# Designing a minibinder against Mini-ribonuclease 3

The target is Mini-ribonuclease 3 from a Clostridiales bacterium, a member of an RNA-cleaving enzyme family. The site is a helical surface with adjoining loops, and the binder is a helical protein of 82 residues.

Target sequence: MQDGSLFPQPLSPQDARLKNPLALAFIGDTVWDLLVRSRLLRSPHRVNTLHRQAIALVNAGAQAQALARLLPLLSQEEADVLRRGQNAHARHMVPKNQDPVAYSQATGLEALLGYLYLSGQEARILELFDIAVPMP

Starting binder: QSEIDRHINALKRLFRALRERGEDPELQRRVAEIIAFLKLLREELRAGDPEALAWFRLAVAQAEYRLREYGYYDEFMAFLRQ

Computed backbone of the complex, before any changes:
């Protein structure tokens, strides 16, 4: 009865890595959004300021910049997941009017986070987030 | 047509509309990710995975939250009800 998790048991890293990279990015989008908003809620902010600040951190450009800070710290396995996410949209529904480099990098970051989440690597997620989004 | 098929189809229609209008490239990205995840869940539902339904409900809730945040919930619901 001490299970505080809203989600099923973690997948093995092998099983999580094999998921569709855009599906991993769907999960990672939620993980990133939760972490950003949780960080912002620790400060006294008005609600509309909080929303505006969250949007500034969850867009593709901001995520690409955050990813650049992580790159030297990734394991080989993490880098492989990142690359699959970066390449995931080549034959799929591709947005118009978005910087394709930033879009690719943002999708890769989200796929990495989705992978780490589904494989139960919560401590690693927090470590990477602190580096990706440094405290002012 | 199953509930998950209806959601996938409505999201595809929304994606195409956003893309044709050149609107909200961030939302276009989000919708593409949701569609990919729902397609994965659809295969798991067909295989009888009992957790897939719970994941589907969560994915729908997250999708609706994003659509409301960007102001496209009503357009999505119009596609969904067709």
């Amino acid at each position: 009865m001490q299970d505080g998790s809203l989600f099923p048991q973690p997948l093995s890293p092998q099983d999580a890595r094999l998921k569709n990279p855009l599906a991993l990015a769907f999960i990672g989008d939620t993980v990133w959004d939760l972490l950003v908003r949780s960080r912002l809620l620790r400060s006294p902010h008005r609600v509309n300021t909080l929303h505006r600040q969250a949007i500034a951190l969850v867009n593709a450009g901001a995520q690409a910049q955050a990813l650049a800070r992580l790159l030297p710290l990734l394991s080989q396995e993490e880098a492989d997941v990142l690359r699959r996410g970066q390449n995931a949209h080549a034959r799929h529904m591709v947005p118009k009017n978005q910087d394709p480099v930033a879009y690719s990098q943002a999708t890769g970051l989200e796929a990495l986070l989705g992978y780490l989440y589904l494989s139960g690597q919560e401590a690693r997620i927090l470590e990477l987030f602190d580096i990706a989004v440094p405290m002012p | 047509q199953s509930e998950i098929d209806r959601h996938i189809n409505a999201l595809k229609r929304l994606f195409r509309a956003l893309r044709e209008r050149g609107e909200d490239p961030e939302l276009q990205r989000r919708v593409a990710e949701i569609i990919a995840f729902l397609k994965l869940l659809r295969e798991e539902l067909r295989a009888g995975d009992p957790e897939a339904l719970a994941w589907f409900r969560l994915a729908v809730a997250q999708a609706e939250y994003r659509l409301r945040e960007y102001g496209y919930y009503d357009e999505f619901m119009a596609f969904l009800r067709q």

The target's helices present hydrophobic and aromatic side chains (L22, F26, I27, Y103), acids (D29, D33, E110) and the basic R37. A target loop contributes M93 through Q98. All structures and outcomes here are computed from modelled interfaces, and none is measured. Each step makes one change to the best design so far and is compared with that design.

## 1. R66E

Under R66E, interaction with the target is predicted to be disfavoured. Binder R66, in helix 3, forms salt bridges with target D29 and D33, although it lies near target R37. The glutamate variant has no reliable pose, plausibly because it sets an acid against two others. The starting design stays.

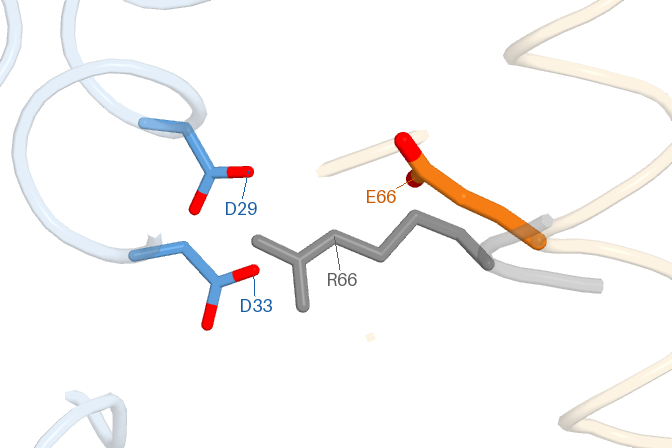
R66E beside target D29 and D33, with the old side chain gray, the new one orange and target residues blue. Throughout, dashed lines are the polar contacts of just the one model drawn; the description keeps to bonds found in a majority of the models.

## 2. E26D

E26D is a probable wash in the model. In helix 2, either acid packs against target N59 and hydrogen-bonds to target Q98 and the A60 backbone. The shorter aspartate gives up packing on A60, and binder I35 loses target M93. The preserved hydrogen bonds may explain the tie, and the change is not kept.

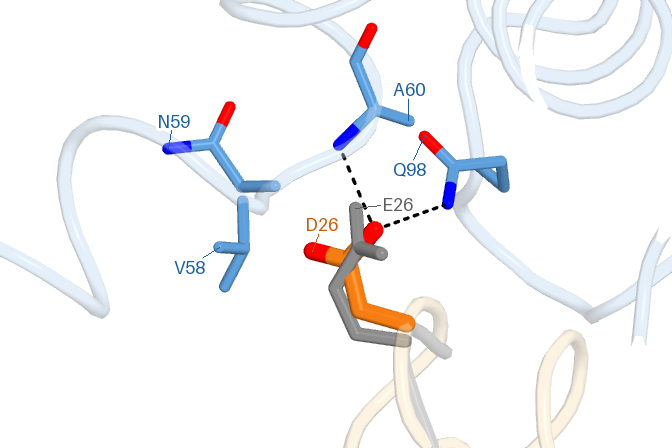
E26D with target V58, N59, A60 and Q98.

## 3. A36M

The predicted binding change for A36M is essentially none. In helix 2, alanine only grazes target L22, whereas methionine rests against it. Contacts with the target loop shift: binder R19 and P25 gain some, while Q28 and I35 lose some. These trades may cancel, and A36 stays.

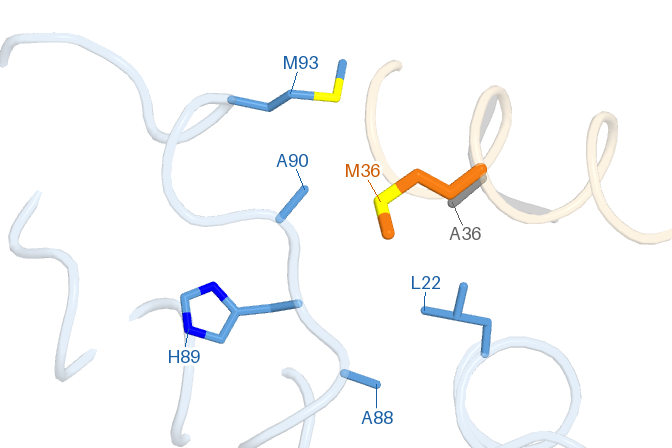
A36M near target L22, H89 and M93, with the old binder overlaid on the new pose.

## 4. E33D

E33D seems to enhance predicted affinity. Binder E33, in helix 2, lies near the like-charged target E110. Aspartate still does, but it also hydrogen-bonds to target H89 and Y103 and packs against Y103. The shorter chain apparently positions its carboxylate better, outweighing a lost salt bridge between binder R66 and target D33. E33D is carried forward.

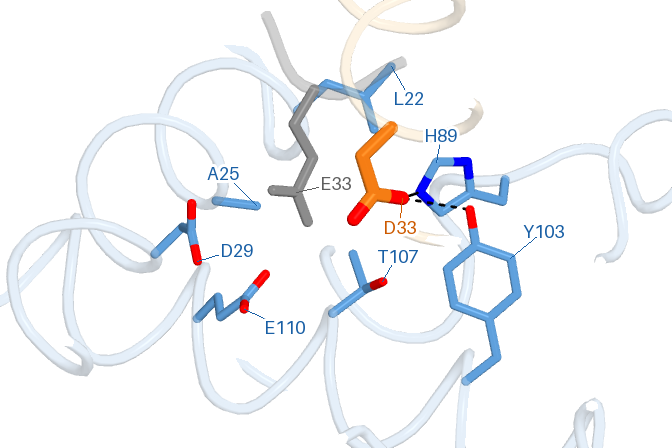
E33D among target H89, Y103, T107 and E110.

## 5. D33R

With D33R, modelled binding suffers. Arginine pairs with target E110 and touches target A25, but abandons H89 and Y103. Binder R30 also loses its own bridge to E110, so the new charge pair may merely displace an existing one. The binder keeps D33.

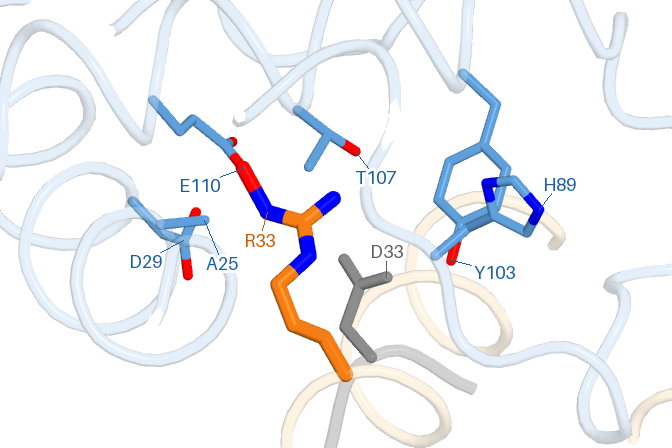
D33R with target A25, H89, Y103 and E110.

## 6. F15Y

Set against the best design so far, F15Y is far inferior in predicted binding. Binder F15, in helix 1, lies against target M93 and P95, while tyrosine only brushes that loop. Binder R19 and I35 lose loop packing too. The added hydroxyl probably fits this nonpolar contact poorly, and F15 stays.

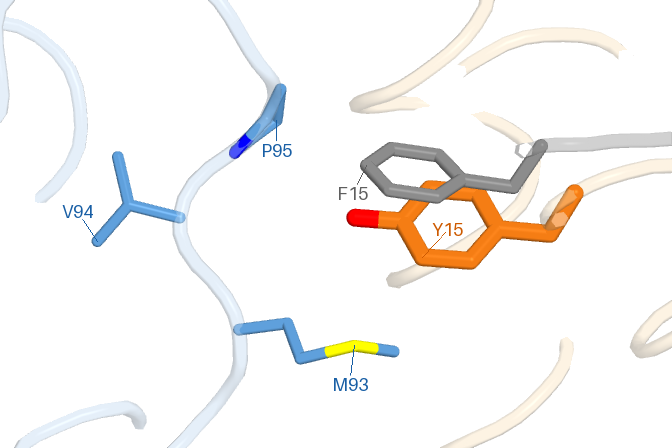
F15Y beside target M93, V94 and P95.

## 7. E26I

Under E26I, interaction is predicted to be strongly disfavoured. Isoleucine cannot reproduce the glutamate's hydrogen bonds to target Q98 and the A60 backbone, and the variant cannot be placed with confidence. This position appears to need a polar side chain, and the change is dropped.

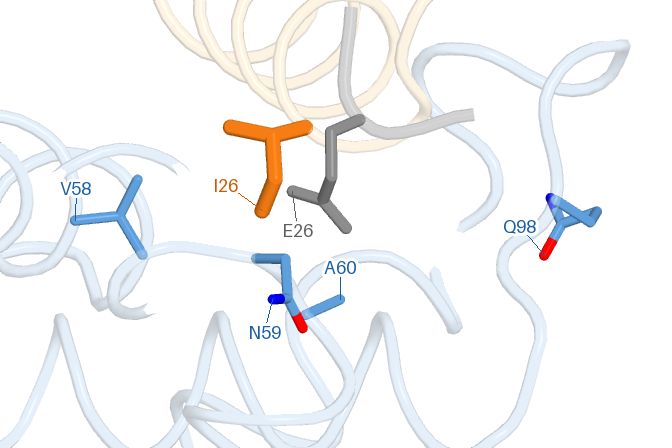
E26I near target N59, A60 and Q98.

## 8. A59K

A59K is a probable large impairment in the model. Binder A59, in helix 3, sits against the ring of target F26. No dependable pose emerges with lysine, whose long, charged side chain may not fit there. Alanine is retained.

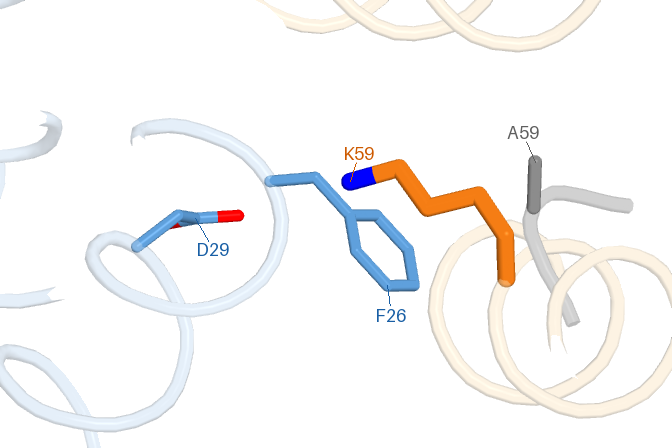
A59K with target F26 and D29.

## 9. L40Q

For L40Q, the computed change in binding is negligible. Both side chains reach from helix 2 to pack against target N20, and glutamine adds a hydrogen bond to it. That bond may do little more than replace one to water. L40 stays.

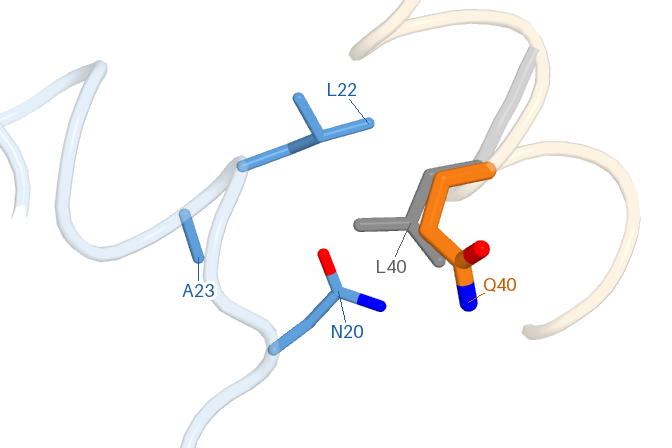
L40Q beside target N20, L22 and A23.

## 10. Q62M

Q62M seems to diminish predicted affinity. Binder Q62, in helix 3, packs against target F26 and hydrogen-bonds to target D29 and T30. Methionine keeps only the packing, which suggests that the polar tip matters. The change is set aside.

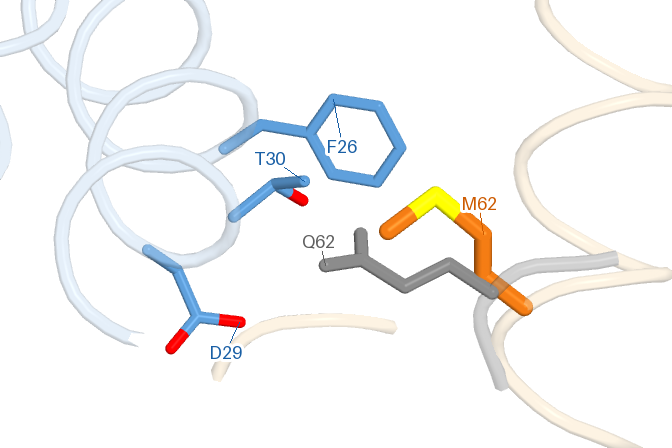
Q62M with target F26, D29 and T30.

## 11. A59D

With A59D, modelled binding suffers badly. A carboxylate replaces the methyl group that touches target F26, and the binder's placement becomes uncertain. Burying a charge against that ring is probably costly, and A59 stays.

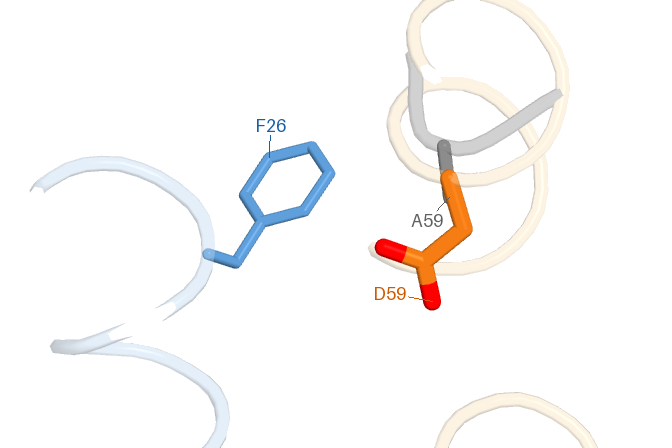
A59D next to target F26.

## 12. R29F

Compared with the best design so far, R29F has inferior predicted binding. Binder R29, in helix 2, forms a salt bridge with target E110, hydrogen-bonds to Q63 and the V58 backbone, and packs against A60 and Y103. Phenylalanine packs against target H89, Y103 and A106, which apparently cannot replace that polar network. R29 is retained.

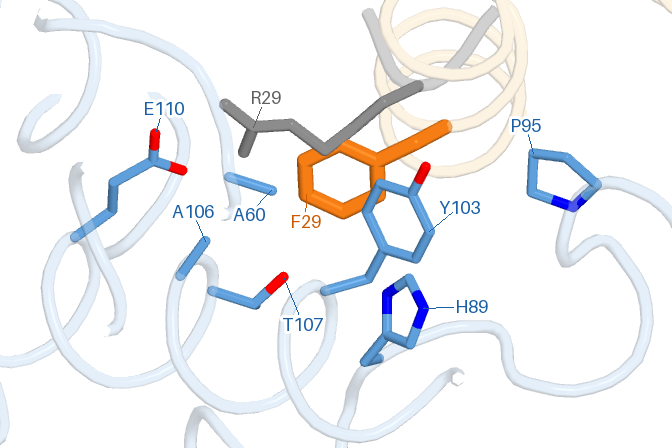
R29F among target A60, H89, Y103, A106 and E110.

## 13. R66N

Under R66N, interaction is expected to be disfavoured. Binder R66 now pairs with target D29, while the shorter, neutral asparagine finds no lasting partner. Binder R30, D33 and F37 also lose contacts. Together with R66E, this suggests that avoiding repulsion is insufficient here and that positive charge with reach helps. R66 stays.

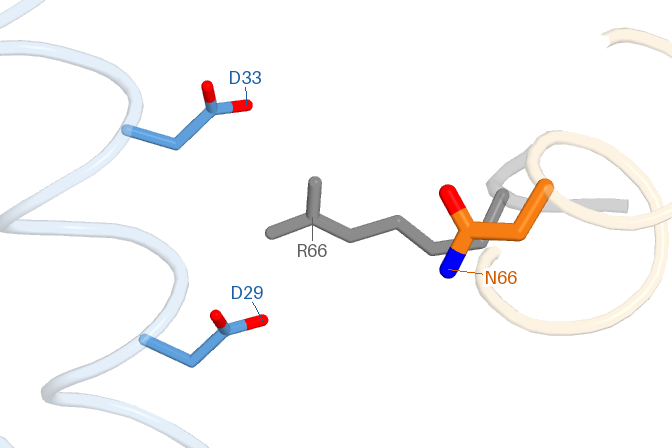
R66N near target D29 and D33.

## 14. E69H

The model rates E69H a probable impairment. Binder E69, in helix 3, forms a salt bridge with target R37 and leans on target H51. Histidine holds neither contact, likely because it lacks the negative charge. The change is dropped.

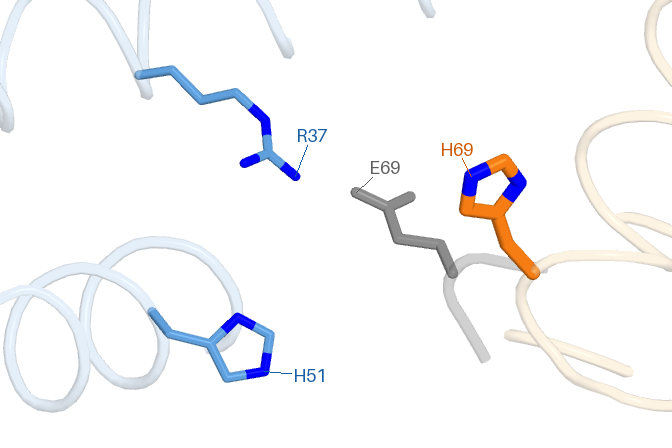
E69H with target R37 and H51.

## 15. A59L

The predicted binding change for A59L is a large decrease. Alanine's contact with target F26 gives way to an unresolved pose. Leucine is nonpolar, so bulk, beyond any effect of charge, appears to be a problem here. A59 remains.

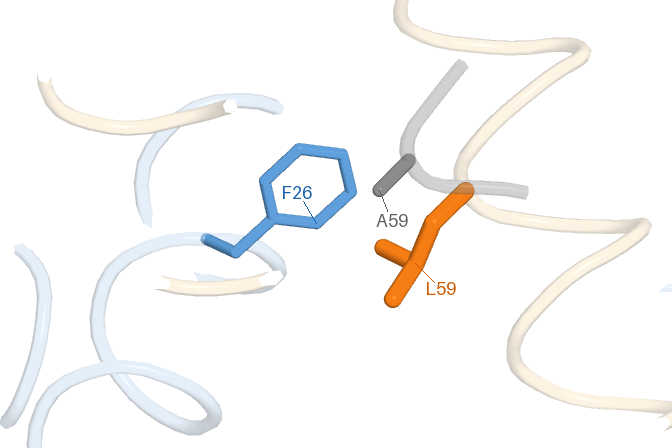
A59L beside target F26.

## 16. E26D

E26D, now on a binder carrying E33D, seems to enhance predicted affinity. Aspartate keeps the contacts with target N59 and the A60 backbone but releases Q98, which bonds to the backbone of binder P25 instead. Binder Q28 gains packing on target K96, and binder Y65 a hydrogen bond to target R37. The same change is neutral in step 2, so its value appears to depend on E33D, perhaps through how helix 2 sits. E26D is carried forward.

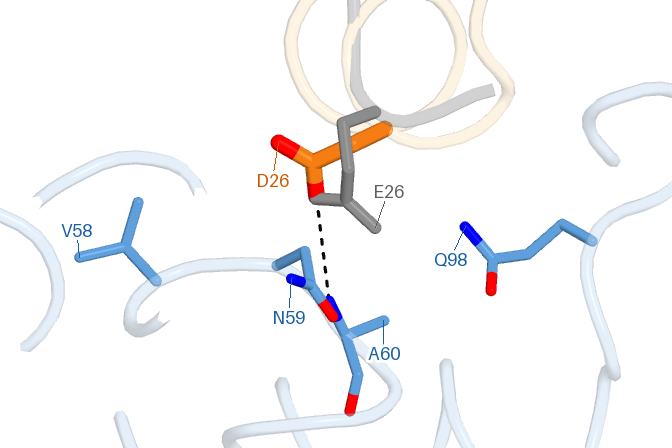
E26D beside target V58, N59, A60 and Q98.

## 17. Q62R

With Q62R, modelled binding improves. Arginine preserves the packing on target F26 and the hydrogen bond to T30, and it forms salt bridges with target D29 and D33. Like methionine, it offers the ring a nonpolar stem, but its charged tip probably suits the neighbouring acids far more. Q62R is kept.

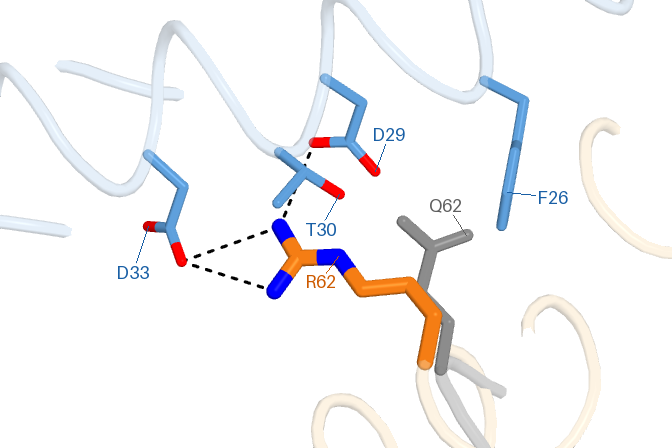
Q62R with target F26, D29, T30 and D33.

## 18. A59I

Set against the best design so far, A59I is inferior in predicted binding. Isoleucine still touches target F26, but contacts shift along helix 2: binder R29 and D33 gain hydrogen bonds, while L40 leaves target N20. The contacts alone do not explain the loss, though crowding would fit every replacement tried here. A59 stays.

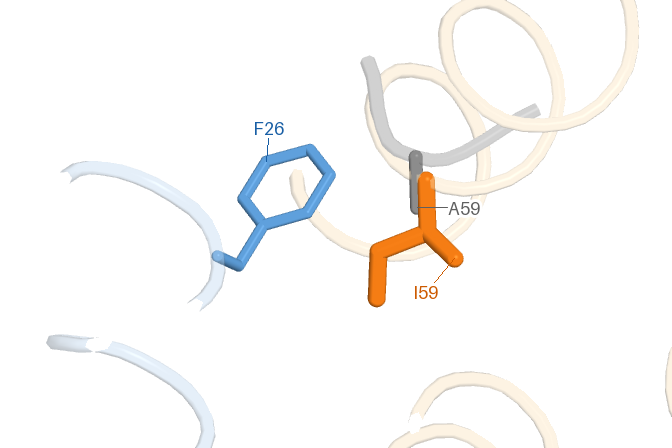
A59I next to target F26.

## The final design

The best design overall comes from step 17 and carries E26D, E33D and Q62R. Its predicted binding is far better than that of the starting binder.

Final binder: QSEIDRHINALKRLFRALRERGEDPDLQRRVADIIAFLKLLREELRAGDPEALAWFRLAVARAEYRLREYGYYDEFMAFLRQ

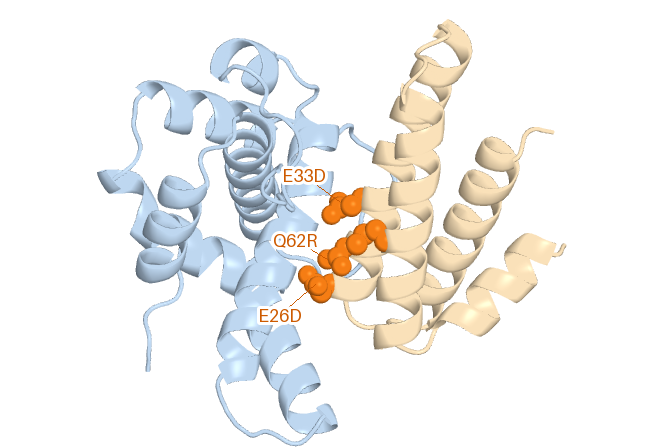
The final complex, with the target pale blue, the binder pale orange and the side chains changed by E26D, E33D and Q62R as orange spheres.

## What this target wants from a binder

The predictions favour arginines at binder positions 29, 30, 62 and 66, facing the target's acidic D29, D33 and E110, although R30 is supported only by its contacts. An acid at binder position 69 complements target R37. Short acids are preferred together at binder positions 26 and 33, where they hydrogen-bond to the target's A60 backbone and Y103, respectively.

Target F26 is the centre of the modelled hydrophobic packing, surrounded by binder I34, F37, W55, L58, A59 and the stem of R62. Binder position 59 does best as the small alanine, and position 15 prefers phenylalanine to tyrosine against target M93 to P95.

The predictions argue against bulk or charge at binder position 59, against nonpolar replacements at 26, 29 and 62, and against removing the charges at 66 and 69. An added contact is not enough to improve predicted binding, particularly when it costs existing ones.